# Side-chain replacements in a minibinder against MepB

The site on the MepB protein considered here poses a problem of mixed chemistry. Its strands and loops set aromatic rings among hydroxyl groups, exposed backbone and charged side chains, many of them basic. A binder must cover the nonpolar patches while compensating polar groups for the water they lose. The starting design is a helical minibinder of 76 residues, and each variant is compared with the incumbent, the best design up to that point. All structures and binding effects described here are computed predictions, not experimental observations.

Target sequence: MRVNNPLNSELLNVYNKCNFEFSNLVIDSESEEYQACAFKLNSFQIIHRLSKITPTKIGQFVTIWKRNDKGITTPFDVSDNFDMIVITSKSGEDLGQFVFPKSILLEKGIITNNKSSGKRGIRVYPPWDVPTSKQAQKTQNWQIKYFYSIKNDSFDIELVKKLFR

Starting binder sequence: SGYINMSPDAALDAVALIFDYYTDKKDIISAFVEIYKKINPGQREEALLALLNAIELEAPEEKKPELRKRAREATQ

## Asp20→Glu

Binder Asp20, in helix 1, hydrogen-bonds to target Thr56, rests against Lys57 and forms a salt bridge with Arg123. Predicted affinity rises with the replacement, and the variant becomes the incumbent.

Glu20 keeps these interactions and adds hydrogen bonds to target Thr54 and the backbone of Thr56 and Lys57, while binder Tyr21 gains contact with target Pro55. The extra methylene probably lets the carboxylate engage the loop without leaving the arginine.

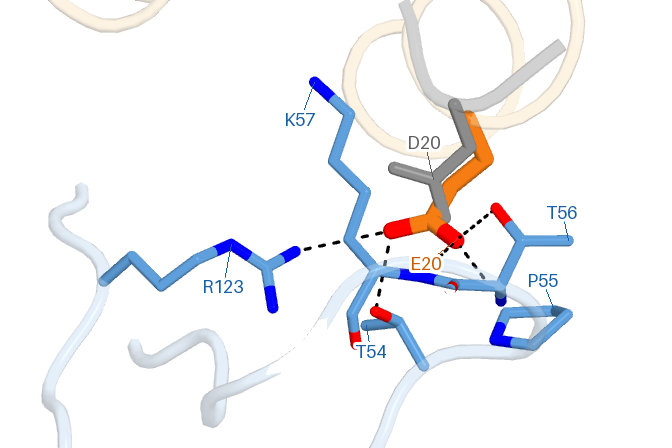
Asp20→Glu, with the old side chain in gray, the new one in orange, and target Thr54, Pro55, Thr56, Lys57 and Arg123 in blue. Only one of the repeated predictions is pictured each time, with dashes for its possible hydrogen bonds; the discussion ignores those that don't recur across predictions.

## Leu57→Val

In helix 3, binder Leu57 lies against target Ile122, and its backbone hydrogen-bonds to Gln135. Valine is expected to enhance affinity and is carried forward.

Val57 touches both Lys119 and Ile122 of the target. The bond to Gln135 passes to the backbones of binder Ala59 and Glu61, and binder Glu46 loses a salt bridge with target Arg67. The shorter side chain may allow the end of the helix to settle more favorably.

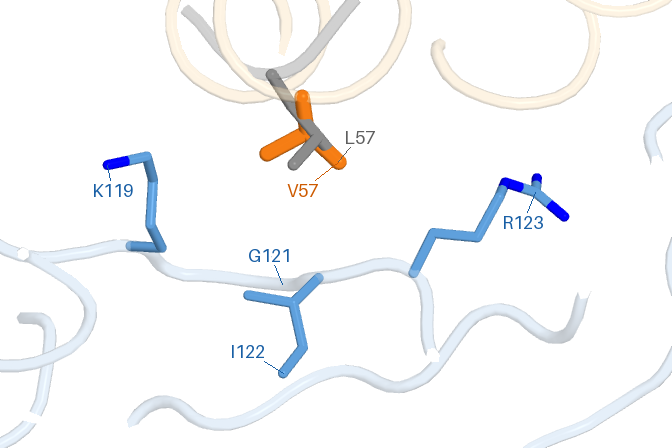
Leu57→Val beside target Lys119, Gly121, Ile122 and Arg123.

## Asp9→Glu and Leu12→Val

Both replacements fall in helix 1. Binder Asp9 hydrogen-bonds to target Ser31, Thr63 and Trp65 and touches Tyr34, while binder Leu12 contacts target Phe61, Thr63 and Arg120. Predicted affinity falls sharply, and the incumbent stands.

Glu9 retains only the Ser31 hydrogen bond, and Val12 exchanges Arg120 for Trp65. Binder Asp13 and Ala16 also lose contact with target Tyr34 and Phe61, respectively. Glutamate may be too long for this polar niche, although the paired change cannot apportion the loss.

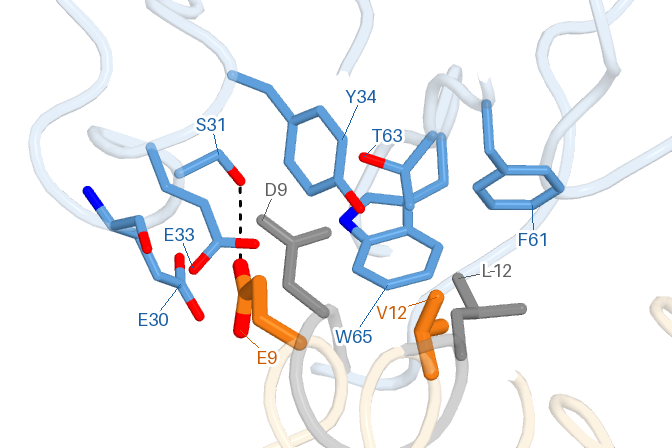
Asp9→Glu and Leu12→Val, with target residues including Ser31, Tyr34, Phe61, Thr63 and Trp65.

## Glu58→Met and Thr75→Val

Binder Glu58, at the end of helix 3, pairs with target Arg123 and lies along Lys57, to which its backbone hydrogen-bonds. Binder Thr75, in helix 4, has no persistent target contact. Together the replacements are expected to reduce affinity greatly, and neither is kept.

Met58 touches only target Phe61, and Val75 stays off the interface. Loss of the charged interaction is the likelier cause, though an effect of Val75 cannot be excluded.

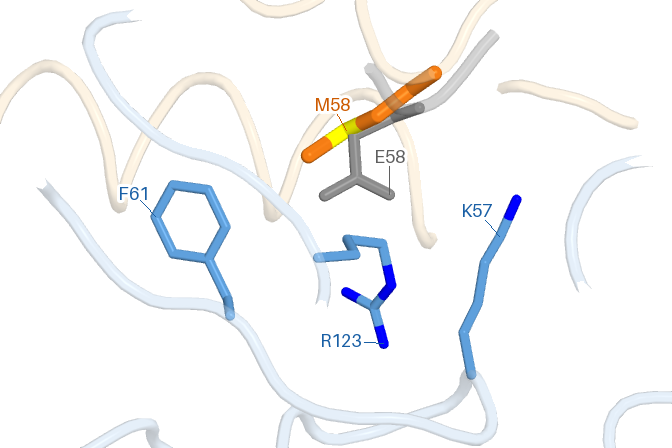
Glu58→Met near target Lys57, Phe61 and Arg123.

## Glu58→Leu

This variant changes only binder Glu58, the partner of target Lys57 and Arg123. Predicted affinity falls, so glutamate stays.

Leu58 rests against Arg123 but cannot form a salt bridge, and the backbone bonds from binder Ala59 and Glu61 to target Gln135 disappear. Nonpolar contact seems a poor substitute for a carboxylate in this basic patch.

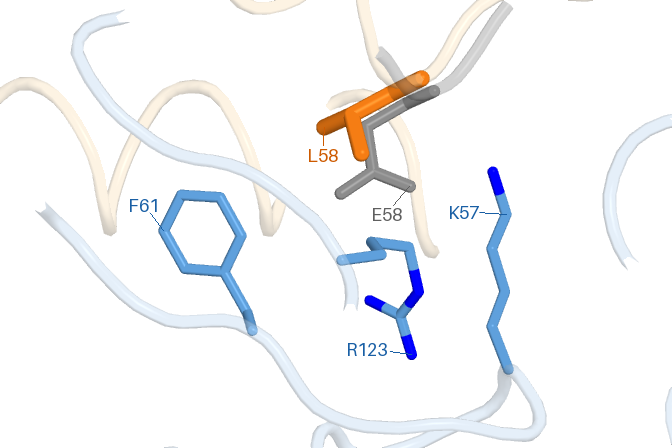
Glu58→Leu with target Lys57, Phe61 and Arg123.

## Asp9→Ala

Here binder Asp9, with its hydrogen bonds to target Ser31, Thr63 and Trp65, is replaced alone. The result is a large fall in predicted affinity, and the variant is set aside.

Ala9 merely grazes Trp65, and binder Pro8 and Ala16 lose their contacts with target Trp65 and Phe61, respectively. A methyl group accepts no hydrogen bonds, and the wider losses suggest that aspartate also helps to seat helix 1.

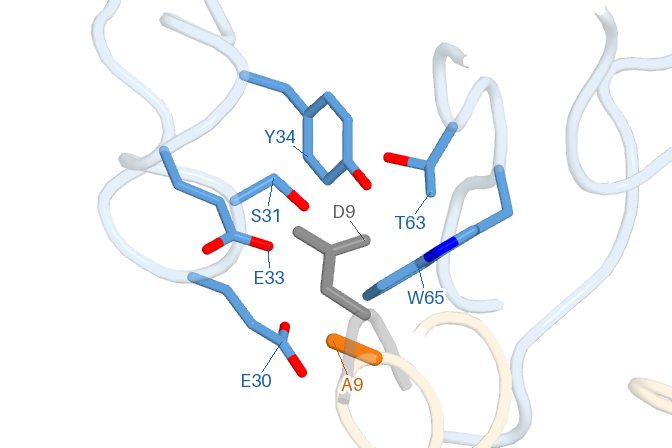
Asp9→Ala among target Glu30, Ser31, Glu33, Tyr34, Thr63 and Trp65.

## Glu46→Lys

Binder Glu46, in helix 3, sits against target Thr73 and hydrogen-bonds to both its side chain and its backbone. Reversing the charge is expected to reduce affinity, and the incumbent is retained.

Lys46 finds no lasting partner. Its ammonium group cannot accept hydrogen bonds as the carboxylate does, and nearby target Arg67 may repel it.

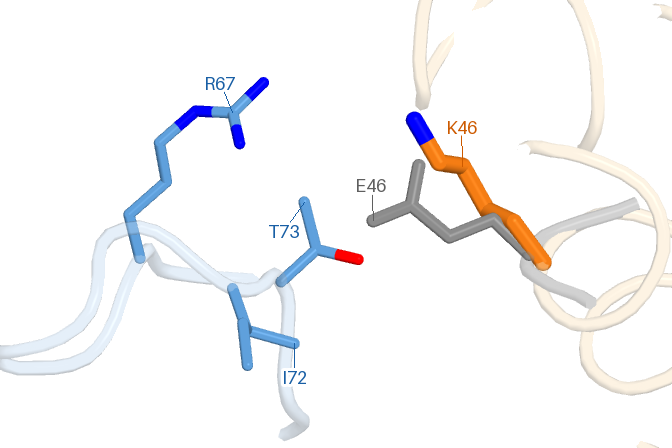
Glu46→Lys beside target Arg67, Ile72 and Thr73.

## Ala10→Ser

Binder Ala10 belongs to helix 1 but makes no sustained contact with MepB. Predicted affinity is essentially unchanged by serine, which is not adopted.

Ser10 likewise engages nothing on the target, so its hydroxyl presumably has little to contribute.

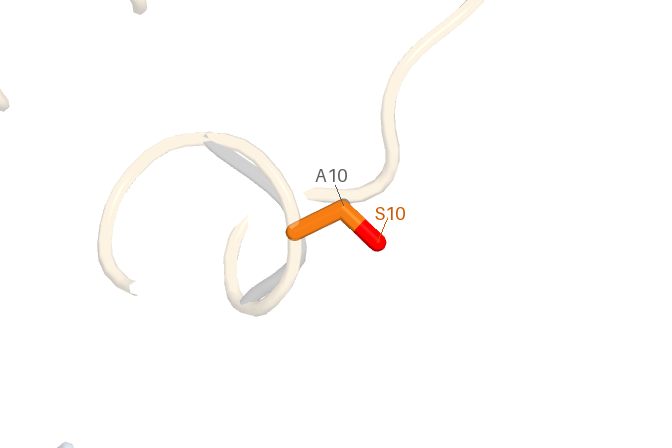
Ala10→Ser, with no target residue near enough to be drawn.

## Glu58→Asp

This replacement shortens binder Glu58, which contacts target Lys57 and Arg123, while preserving its charge. Predicted affinity falls steeply, and glutamate again remains.

Asp58 forms a salt bridge with Lys57 but loses the one with Arg123, along with the packing and backbone bond to Lys57. Charge alone thus appears insufficient. Taken with the leucine variant, this suggests that the position needs both a carboxylate and the reach to bring it to Arg123.

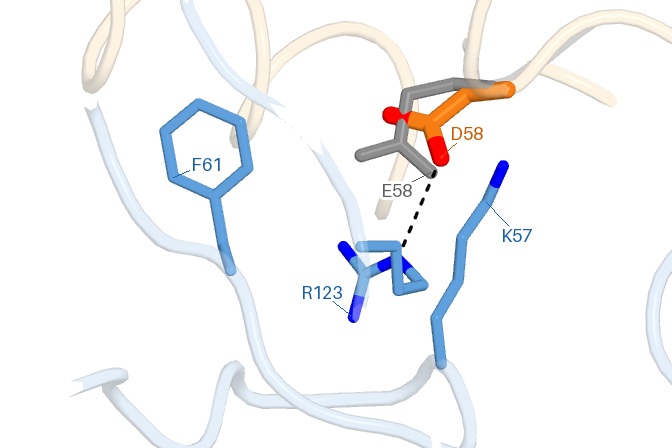
Glu58→Asp near target Lys57, Phe61 and Arg123.

## Ala11→Ile and Lys25→Pro

Neither binder Ala11, in helix 1, nor Lys25, in helix 2, is in regular contact with the target. With both replaced, predicted affinity rises, and this variant becomes the incumbent.

Ile11 and Pro25 also lie off the interface, so contacts do not explain the gain. Better internal packing or a stiffer backbone is conceivable, but neither replacement can be credited individually.

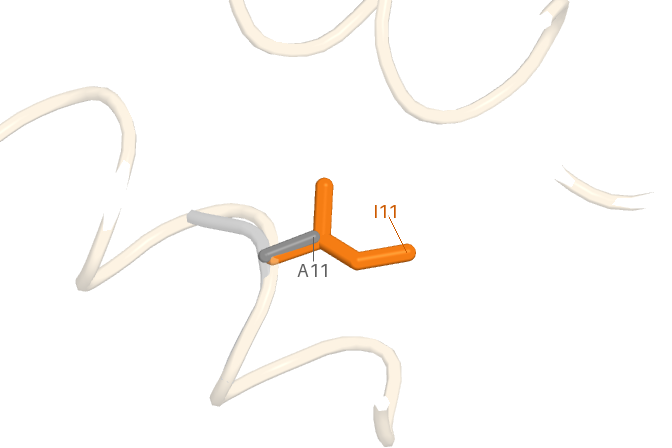
Ala11→Ile, with no target residue within drawing distance.

## Phe19→Pro and Tyr21→Ala

In helix 1, binder Phe19 only brushes target Lys57, whereas binder Tyr21 covers target Pro55 and Thr56. The pair is expected to reduce affinity and is not carried forward.

Pro19 remains marginal to the interface, Ala21 loses the ring's contacts, and binder Glu20 no longer packs against target Thr54 and Pro55. Either the missing aromatic surface or distortion of the helix by proline could be responsible.

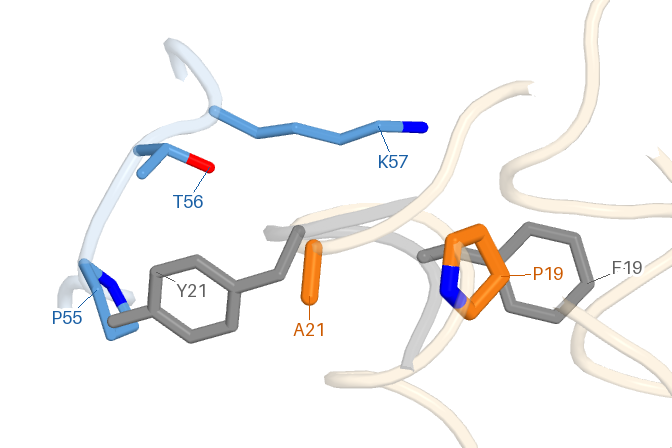
Phe19→Pro and Tyr21→Ala opposite target Pro55, Thr56 and Lys57.

## Leu49→Phe

Binder Leu49, in helix 3, leans on target Arg120. Phenylalanine leaves predicted affinity about level, so leucine is kept.

Phe49 meets the same arginine, while binder Glu46 loses its packing against target Thr73. Either hydrophobic side chain apparently provides adequate cover for Arg120.

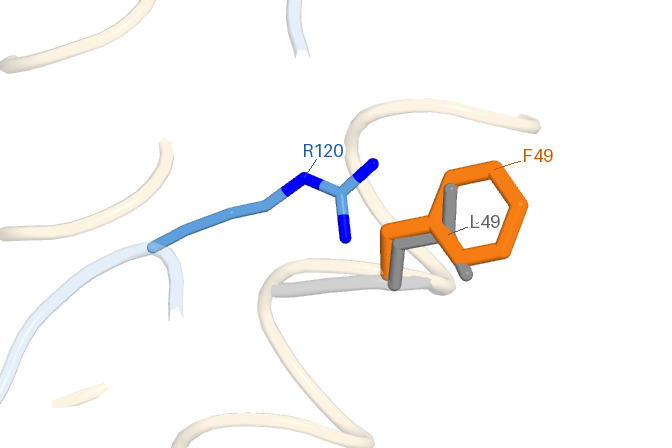
Leu49→Phe alongside target Arg120.

## Glu20→Tyr and Asn53→Gln

Binder Glu20 bonds to the target's Thr54–Lys57 loop and to Arg123, while binder Asn53, in helix 3, hydrogen-bonds to the backbone of target Arg120 and Gly121. A large fall in predicted affinity follows their joint replacement, and the incumbent holds.

Tyr20 still lies on the loop but loses the side-chain hydrogen bonds to it, and the Arg123 salt bridge becomes a hydrogen bond. Gln53 keeps the bond to Arg120 but not to Gly121, and the binder's backbone bonds to target Gln135 vanish. Both changes plausibly disturb closely fitted polar contacts, but their shares are unresolved.

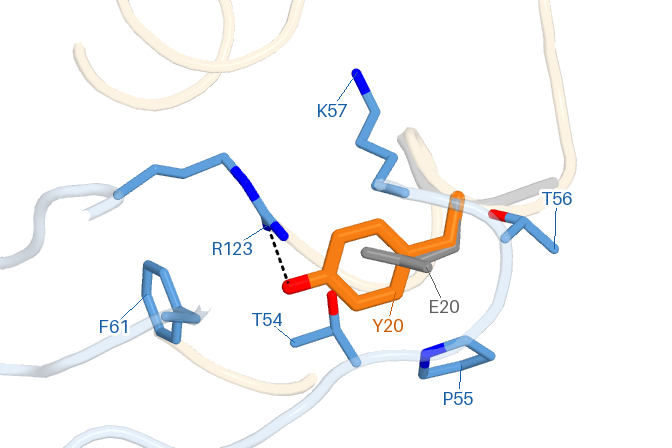
Glu20→Tyr with target Thr54, Pro55, Thr56, Lys57, Phe61 and Arg123.

## Asp13→Asn

Binder Asp13, in helix 1, hydrogen-bonds to target Tyr34 and pairs with Lys52, but also lies near the like charge of Glu33. The amide makes little difference to predicted affinity and is not retained.

Asn13 keeps the Tyr34 contacts, gives up the salt bridge and hydrogen-bonds to Glu33. Lost attraction and relieved repulsion may roughly cancel.

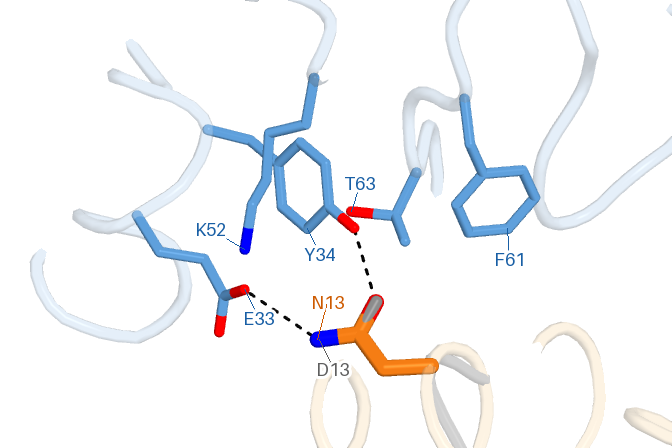
Asp13→Asn among target Glu33, Tyr34, Lys52, Phe61 and Thr63.

## Glu61→Leu

Binder Glu61, in helix 4, reaches target Gln135 through a backbone hydrogen bond. Predicted affinity holds about steady with leucine, and the incumbent is unchanged.

Leu61 makes the same bond, which probably explains why the side chain matters so little.

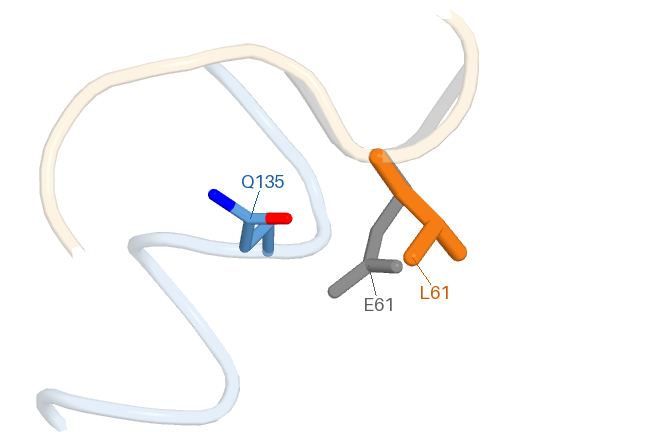
Glu61→Leu beside target Gln135.

## The resulting design and the preferences of the site

The best design overall carries Ala11→Ile, Asp20→Glu, Lys25→Pro and Leu57→Val. Its predicted affinity is far above that of the start, and its interface is modelled with confidence.

Final binder sequence: SGYINMSPDAILDAVALIFEYYTDPKDIISAFVEIYKKINPGQREEALLALLNAIEVEAPEEKKPELRKRAREATQ

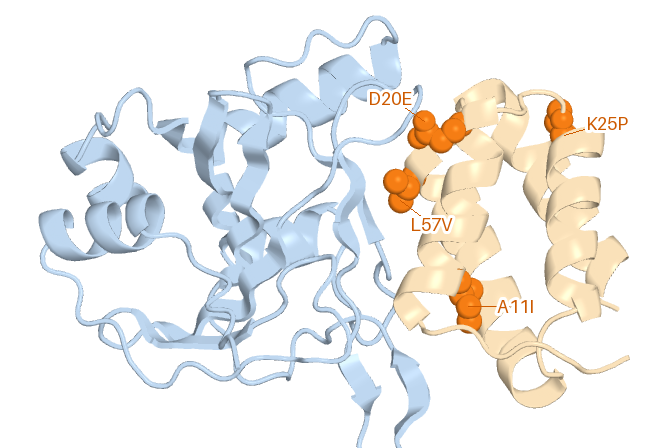
The whole final complex, with the target in pale blue, the binder in pale orange and the side chains that differ from the start as orange spheres.

The predictions chiefly favor binder carboxylates whose length matches their partners. Position 9 suits a short aspartate, bonded to target Ser31, Thr63 and Trp65. Positions 20 and 58 suit glutamates that engage target Arg123 and the Thr54–Lys57 loop, and position 46 suits a glutamate facing target Thr73. Among the binder's nonpolar contacts, valine is preferred to leucine at 57, while 49 accepts leucine or phenylalanine. Binder Leu12, Tyr21 and Asn53 seem worth preserving, as do Ile11 and Pro25 outside the interface, although the evidence for each comes from paired replacements. Binder positions 10, 13 and 61 tolerate the changes tried.

The predictions argue against removing the carboxylate at binder position 9, shortening or neutralizing the one at 58, and reversing the charge at 46. Less directly, they disfavor glutamate at 9, proline at 19 and tyrosine at 20. In these models, MepB rewards negative charge where the side chain also places it within reach of specific hydrogen-bond donors and basic groups.